The target is an archaeal acylphosphatase.

Target sequence: MQIRAIAIVHGKVQGVGFRAATRALALDLGVKGYVENLSDGTVRVVAEAEEDIMENFLKCIEARELFGKNIVSKMDVTRENATGEFNDFSILR

Starting nanobody, numbered sequentially along its chain, as is the target: QVQLVESGGGLVQAEGSLRLSCLVSGDTSGAFAMGWYRQAPGKQREFVARIFRFGYIQYADSVRGRFTISKDNSKKTLYLQMGSLQPEDTAVYYCRLLSFKVYWGQGTQVTVSS

The two are predicted to dock like this:
């Protein structure tokens, strides 16, 4: 069953290649949606996938490290029914 | 900073086996996935197999059941065990690591003769 997740990712997550890495991970897993920097310094990830794939995707994002240090301080996730509106995974801004 | 070095390629007869190795050096603490891709003459590079940080594995349909991906974290080495090789498997095989960016190895040639 396809689900949608909306994740607000907190931490040192802007200006460090996080969006590009998230897109590359999504393409590897077959996750659709987008990622964008928000003006408050967080990153929003909107994703649609089968539930097991979604859990792997979110787990990898939350555990994201640079130079052995986790750069994600927390991740606020809301889950919804998927709409099927996405055909790829994009970086919006 | 991260380097990937493939080995184990060569010439093998059809139905034969090879094991490819990819030695990883540098900081891999943030890696999401490691995998193998291949590029045959005149074709685009294509996915073969990948293993994700938490153990999820994917294979291309064309190799499922014949190839096995694995890793040895203590040796920082990714493996591809290739069995039941066919001439269509002839390609340069590349190791790929997904971390904060994508890293590629230089490739190792596999040639399968009939």
């Amino acid at each position: 069953m396809q689900i949608r997740a909306i994740a607000i990712v907190h931490g040192k997550v802007q200006g460090v290649g996080f969006r590009a890495a998230t897109r590359a991970l999504a393409l590897d897993l077959g996750v659709k949606g987008y990622v964008e920097n928000l003006s408050d310094g967080t990153v929003r990830v909107v994703a649609e996938a089968e539930e097991d794939i979604m859990e792997n995707f979110l787990k990898c994002i939350e555990a994201r490290e640079l130079f052995g240090k986790n750069i994600v301080s927390k991740m606020d996730v809301t889950r919804e029914n998927a709409t099927g509106e996405f055909n790829d995974f994009s970086i919006l801004r | 900073q991260v380097q990937l070095v493939e080995s184990g390629g060569g010439l093998v007869q059809a139905e034969g086996s090879l094991r490819l190795s990819c030695l990883v050096s540098g900081d891999t603490s943030g890696a999401f996935a490691m995998g193998w891709y291949r590029q045959a003459p005149g074709k685009q590079r294509e996915f073969v197999a990948r293993i994700f940080r938490f153990g999820y594995i994917q294979y291309a349909d064309s190799v499922r059941g014949r190839f096995t991906i694995s890793k040895d974290n203590s040796k920082k080495t990714l493996y591809l065990q290739m069995g039941s090789l066919q001439p269509e498997d002839t390609a340069v095989y590349y190791c790929r690591l997904l971390s904060f960016k994508v890293y590629w190895g230089q490739g190792t040639q596999v040639t399968v003769s009939s």

Nothing here comes from a binding experiment: every structure and every effect is a prediction.

What happens with Lys101Glu, which reverses the charge of a nanobody CDR3 residue that has no steady contact with the target?

Prediction: A large loss, with no reliable bound structure. The contacts do not explain it, and the parent sequence is kept.

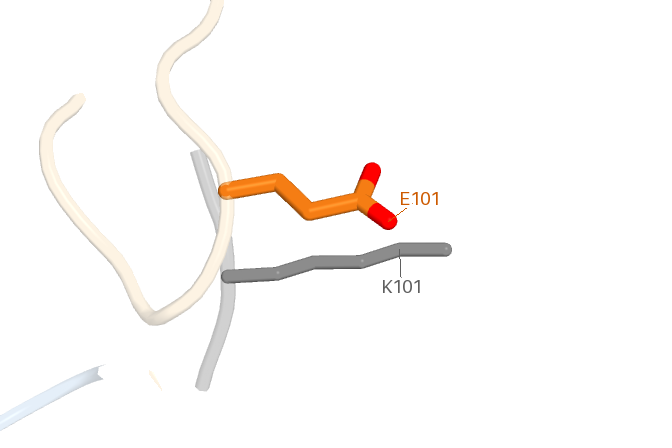
Lys101Glu, with the old side chain in gray and the new in orange; target residues are blue in these close-ups, but none is near enough to appear here. Throughout, dashed lines are the polar contacts of just the one model drawn; the text goes by what most predictions agree on, which may be fewer bonds.

In CDR1, Ala33 only grazes the target's Asp28. What does Ala33Ser do?

Prediction: This mutant is expected to be a stronger binder and becomes the parent sequence. Ser33 forms a hydrogen bond to Asp28, probably because its hydroxyl offers the carboxylate a partner while adding little bulk.

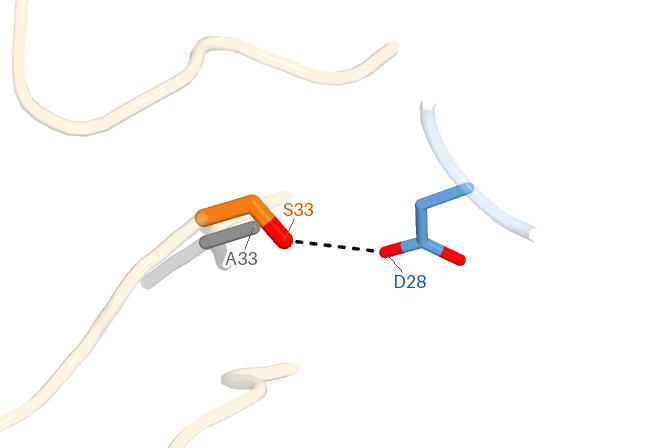
Ala33Ser beside the target's Asp28.

Ser29 hydrogen-bonds to the backbone of the target's Gly68, and Arg96 in CDR3 forms a salt bridge with its Asp28. How does Ser29Phe+Arg96Leu fare?

Prediction: The pair is predicted to be severely damaging and is dropped. No binding mode can be modelled with confidence. Neither hydrophobic replacement can make the polar interaction of its predecessor, so either could be responsible.

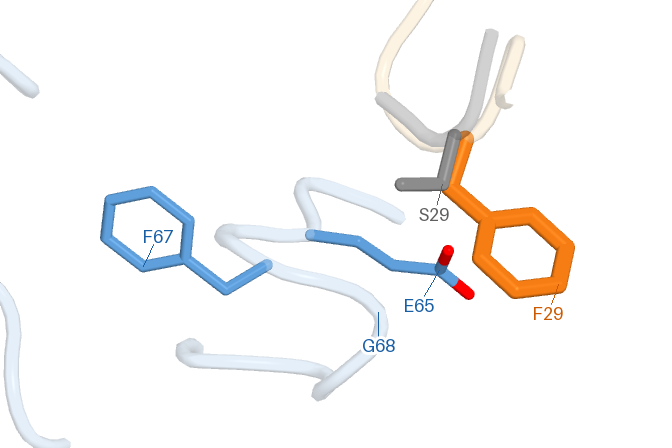
Ser29Phe with the target's Glu65, Phe67 and Gly68.

Phe32 in CDR1 lies against the target's Ala21, Leu25 and Arg64. What follows from Phe32Leu+Arg96Tyr, which shrinks it and also replaces the arginine paired with the target's Asp28?

Prediction: Another large predicted loss, again without a trustworthy complex, so the parent sequence stays. Removal of Arg96 is common to this mutant and the previous one. That casts suspicion on the missing salt bridge without isolating it.

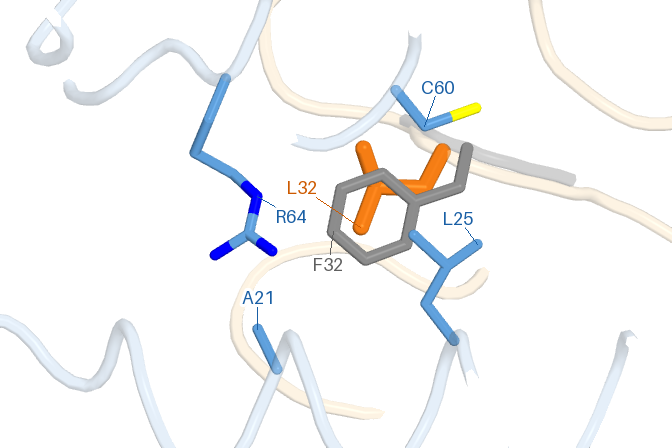
Phe32Leu with the target's Ala21, Leu25, Cys60 and Arg64.

Leu98 in CDR3 rests on Ala24, in a target helix. What is the effect of Leu98Lys?

Prediction: The mutant is expected to be a far weaker binder and is discarded. Its position on the target is uncertain. A likely reason is that a charged amine is costly to bury against a nonpolar alanine.

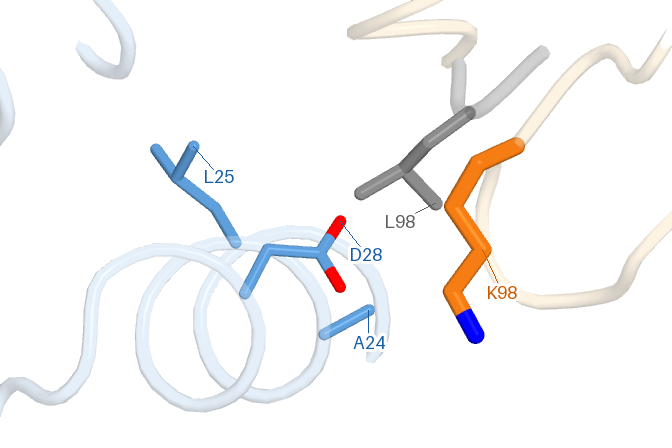
Leu98Lys with the target's Ala24, Leu25 and Asp28.

Gly30 in CDR1 just brushes the target's Glu65, while Phe52 in CDR2 covers its Leu25, Asp28 and Leu29. What if both grow, in Gly30Asp+Phe52Trp?

Prediction: Together they are predicted to be highly damaging, and the parent sequence is unchanged. There is no dependable structure to inspect, and this mutant cannot show whether one mutation or the combination is at fault.

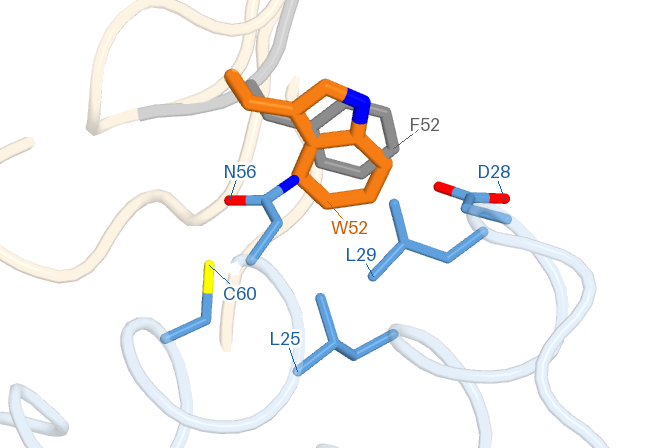
Phe52Trp with the target's Leu25, Asp28, Leu29, Asn56 and Cys60.

Tyr56 in CDR2 sits against the target's Leu29 and Asn56. Does removing its hydroxyl with Tyr56Phe matter?

Prediction: The mutation is predicted to be tolerated, but brings no advantage and is not adopted. Phe56 keeps these neighbors and also touches the target's Ile53. The ring seems to do the useful work.

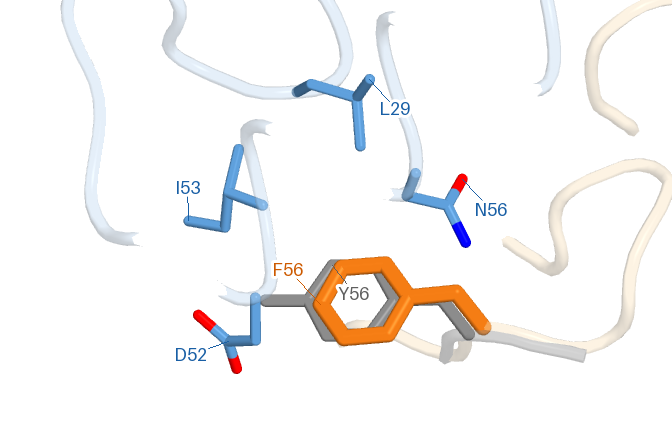
Tyr56Phe with the target's Leu29, Asp52, Ile53 and Asn56.

What does Phe52Trp do by itself, enlarging the ring that covers the target's Leu25, Asp28 and Leu29?

Prediction: Predicted binding is about the same, so Phe52 stays. Trp52 reaches further, to the target's Asn56 and Cys60, but the nanobody's Phe32 loses the target's Ala21 and Ser33 loses its hydrogen bond to Asp28. These changes may cancel out. Tryptophan alone therefore does not account for the loss with Gly30Asp+Phe52Trp.

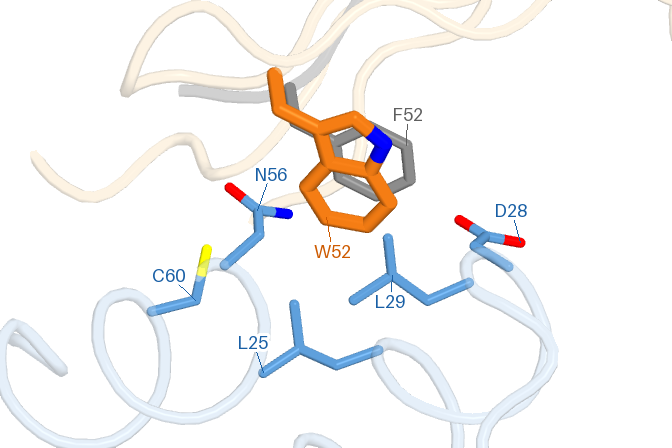
Phe52Trp among the target's Leu25, Asp28, Leu29, Asn56 and Cys60.

Phe100 in CDR3 contacts the target's Gly17, Ala21, Arg64 and Leu66, where loops meet a helix. How does Phe100Trp compare?

Prediction: A predicted gain, and Trp100 joins Ser33 in the parent sequence. It retains those contacts, extends to the target's Val16, Phe18, Glu65 and Ile71, and hydrogen-bonds to the Glu65 backbone. The indole probably fills this site more completely, and it has an NH donor that phenylalanine lacks.

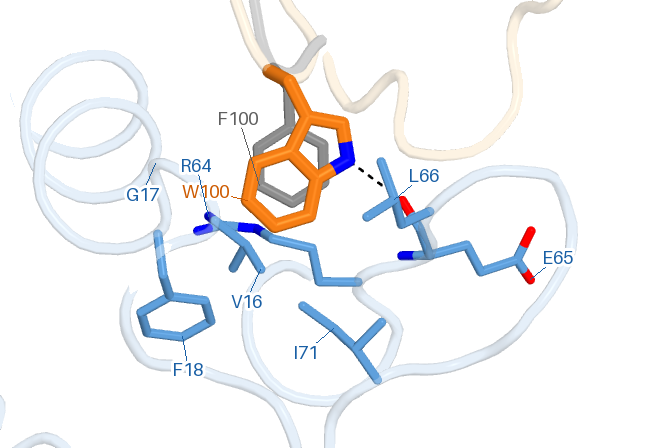
Phe100Trp with the target's Val16, Gly17, Phe18, Arg64, Glu65, Leu66 and Ile71.

Phe54 in CDR2 lies along a target helix, on Lys59, Cys60 and Ala63. What comes of adding a hydroxyl with Phe54Tyr?

Prediction: Small as it is, the change is predicted to be very damaging and is rejected. Tyr54 still touches the target's Lys59 and Cys60 but no longer Ala63. The site may demand a close fit, with the hydroxyl pushing the ring out of place.

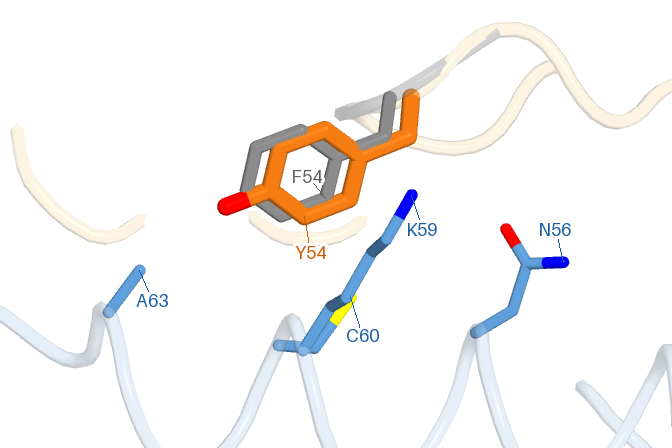
Phe54Tyr with the target's Asn56, Lys59, Cys60 and Ala63.

Ser29Trp+Phe54Val enlarges the serine bonded to the target's Gly68 backbone and shrinks the ring on its Lys59, Cys60 and Ala63. How does this trade work out?

Prediction: A far weaker binder is expected, and neither mutation is kept. Trp29 loses the hydrogen bond and only skims the target's Glu65, while Val54 misses Ala63. In CDR3, Leu98 parts from the target's Asp28, and Trp100 from Val16 and Gly17. The nanobody may be sitting differently, though the cause cannot be assigned to either mutation.

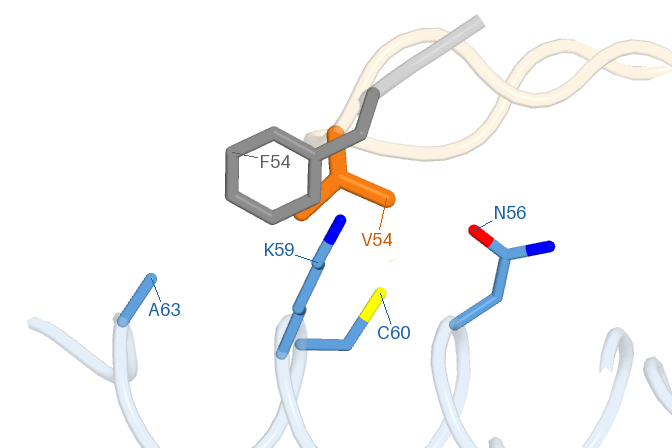
Phe54Val with the target's Asn56, Lys59, Cys60 and Ala63.

Phe32 now touches the target's Ala21, Leu25, Cys60 and Arg64. What does Phe32Leu do alone?

Prediction: Little changes in predicted binding, and the parent sequence stands. Leu32 holds on to the target's Leu25 and Arg64, while the nanobody's Leu98 exchanges a contact with Asp28 for one with Leu25. A smaller hydrophobic group appears sufficient. This points toward Arg96Tyr as the trouble in Phe32Leu+Arg96Tyr, although the parent sequence has changed since.

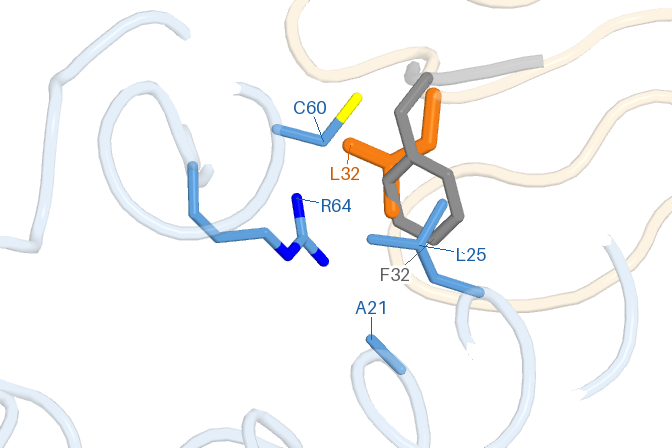
Phe32Leu among the target's Ala21, Leu25, Cys60 and Arg64.

Arg50 in CDR2 lies against the target's Asp28, forming a salt bridge with it and a hydrogen bond to its backbone. Leu98 touches the target's Ala24 and Asp28. What is the result of Arg50Asn+Leu98Tyr?

Prediction: A large predicted loss, with no convincing complex, so both are set aside. Asparagine lacks the charge and reach of arginine, and tyrosine may crowd the helix. Their effects cannot be separated here.

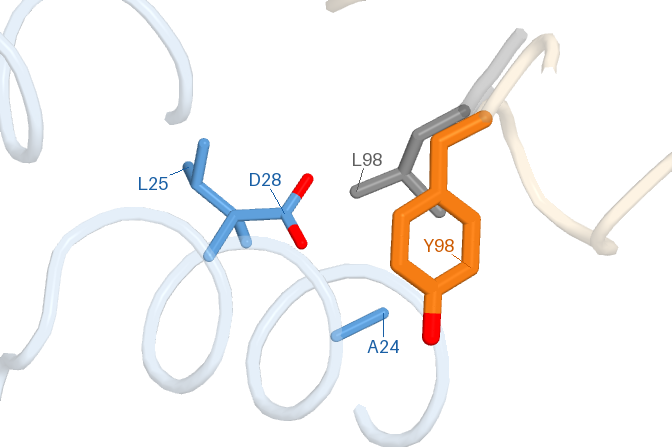
Leu98Tyr with the target's Ala24, Leu25 and Asp28.

How about Gly30Asp+Arg50Leu, which puts an acid where glycine grazes the target's Glu65 and replaces an arginine bonded to its Asp28?

Prediction: The pair is predicted to be tolerated, with no gain to carry forward. Asp30 hardly touches Glu65, and Leu50 leans on Asp28 without the polar bonds. Elsewhere, Tyr56 hydrogen-bonds to the target's Asp52, and Gln58 meets the target's Leu29 and bonds to its backbone. These gains may offset the losses, which also include the contacts of Ser29, Phe32 and Leu98 with the target's Gly68, Cys60 and Asp28, respectively. The Arg50 salt bridge seems replaceable, at least in this combination.

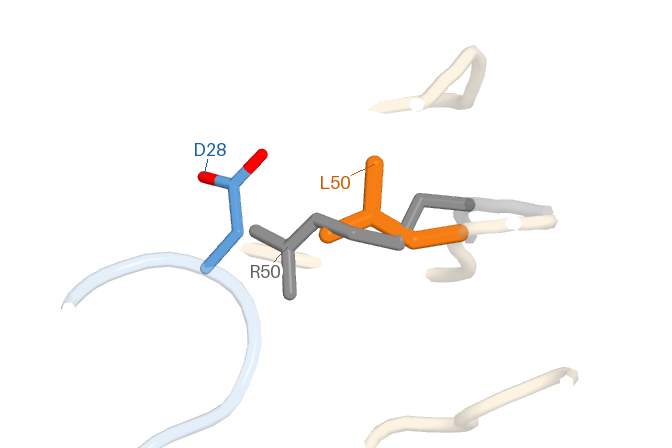
Arg50Leu beside the target's Asp28.

Trp100 spans the target's Val16, Gly17, Phe18, Ala21, Arg64, Glu65, Leu66 and Ile71, and bonds to the Glu65 backbone. What does Trp100Leu do?

Prediction: This mutant is expected to be a weaker binder, so tryptophan remains. Leu100 reaches only the target's Arg64 and Leu66 and makes no hydrogen bond, while Leu98 loses Asp28. Leucine probably leaves much of the site unfilled.

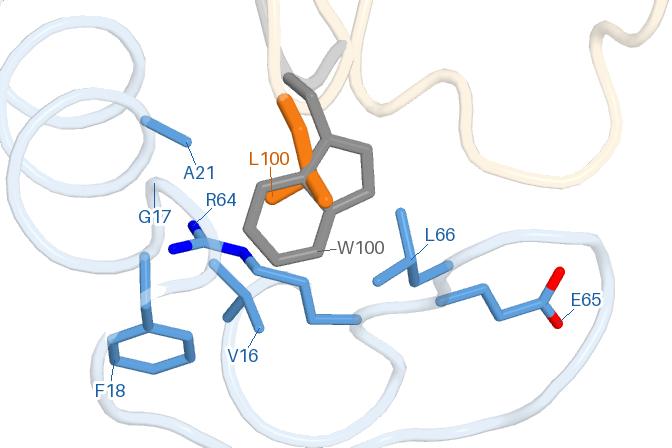
Trp100Leu with the target's Val16, Gly17, Phe18, Ala21, Arg64, Glu65 and Leu66.

With Trp100 in place, Leu98 contacts the target's Asp28 as well as Ala24. How does Leu98Lys fare in this setting?

Prediction: Once more it is predicted to be severely damaging and is not retained. No reliable complex emerges. Any attraction to the target's Asp28 apparently fails to repay the cost of putting a charge on the nonpolar part of the helix.

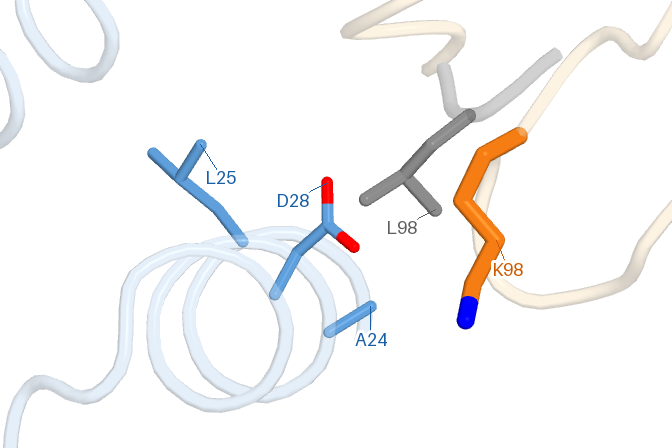
Leu98Lys near the target's Ala24, Leu25 and Asp28.

Tyr56 now touches the target's Ile53 along with Leu29 and Asn56. What is the effect of Tyr56Phe here?

Prediction: The outcome is essentially neutral, and tyrosine stays. Phe56 has the same neighbors, which again suggests that the hydroxyl contributes little.

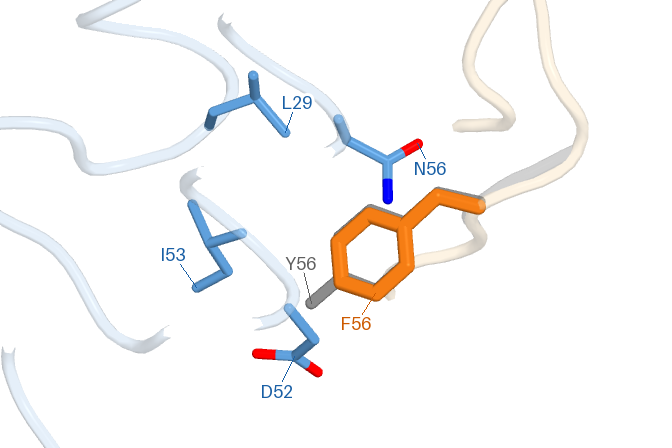
Tyr56Phe among the target's Leu29, Asp52, Ile53 and Asn56.

Gly30 has only a glancing contact with the target's Glu65, and Phe32 touches its Ala21, Leu25, Cys60 and Arg64. What happens with Gly30Asp+Phe32Leu?

Prediction: The combination is predicted to be advantageous, and both mutations enter the parent sequence. Asp30 settles against the target's Glu65, while Leu32 keeps Leu25, Cys60 and Arg64. The nanobody's Gln58 gains a hydrogen bond to the target's Leu29 backbone, and the backbone of Ser99 gains one to the target's Arg64, although Ser29 loses its bond to Gly68. Since Phe32Leu alone is neutral, Asp30 seems to contribute, perhaps only in partnership with it. Two acids should repel, so a subtle reshaping of CDR1 is a likelier explanation than charge.

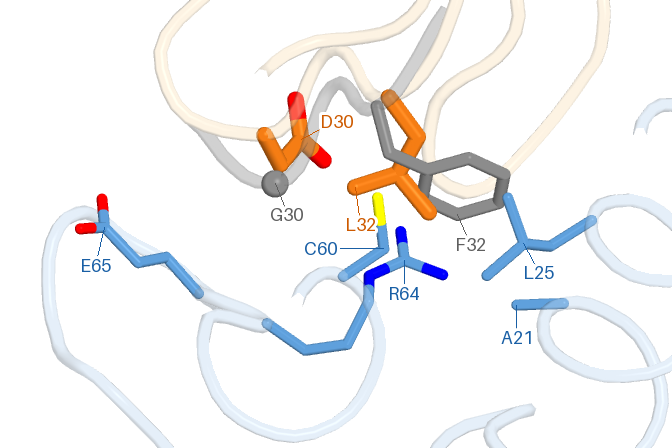
Gly30Asp+Phe32Leu with the target's Ala21, Leu25, Cys60, Arg64 and Glu65.

Phe54 still rests on the target's Lys59, Cys60 and Ala63. What does Phe54Leu, another hydrophobic side chain, do there?

Prediction: A large predicted loss, with no credible bound arrangement, so Phe54 is kept. Taken with the tyrosine and valine mutants, this suggests that the site needs the particular size and flat shape of a phenyl ring.

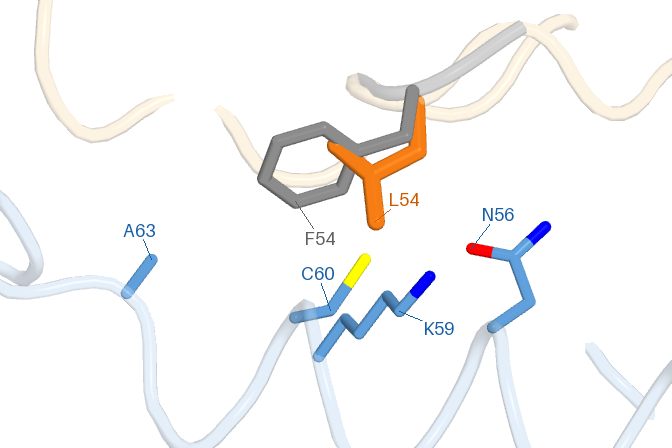
Phe54Leu with the target's Asn56, Lys59, Cys60 and Ala63.

The best design overall carries Gly30Asp+Phe32Leu+Ala33Ser+Phe100Trp. Its interface is modelled with confidence, and it is expected to be a much stronger binder than the starting nanobody.

Final sequence: QVQLVESGGGLVQAEGSLRLSCLVSGDTSDALSMGWYRQAPGKQREFVARIFRFGYIQYADSVRGRFTISKDNSKKTLYLQMGSLQPEDTAVYYCRLLSWKVYWGQGTQVTVSS

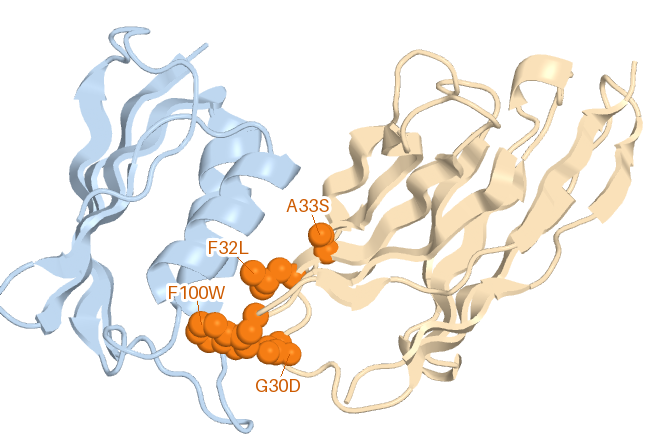
The whole final complex, with the target in pale blue, the nanobody in pale orange and the side chains that differ from the start as orange spheres.

For this target, the predictions favor hydrophobic cover over its helices, polar partners for its Asp28 and a large aromatic group between its Val16–Phe18 stretch and its Arg64–Leu66 loop. On the nanobody, that means tryptophan at position 100, phenylalanine at 54 and leucine at 98. There is more freedom at 52 (phenylalanine or tryptophan), 56 (tyrosine or phenylalanine) and 32 (phenylalanine or leucine), and leucine at 32 pairs well with aspartate at 30.

Around the target's Asp28, the predictions favor a hydroxyl at nanobody position 33 and keeping Arg96, although that arginine is only ever replaced alongside another mutation. Arg50 appears more negotiable. The nanobody's Arg53 forms a salt bridge with the target's Glu65 but remains untested.

The changes predicted to be damaging, and so best avoided, are lysine at 98, tyrosine or leucine at 54, a small side chain such as leucine at 100, and glutamate at 101, even though Lys101 makes no steady contact. Valine at 54, tyrosine at 98, asparagine at 50 and bulky aromatics at 29 also merit caution, but the evidence against them comes only from double mutants.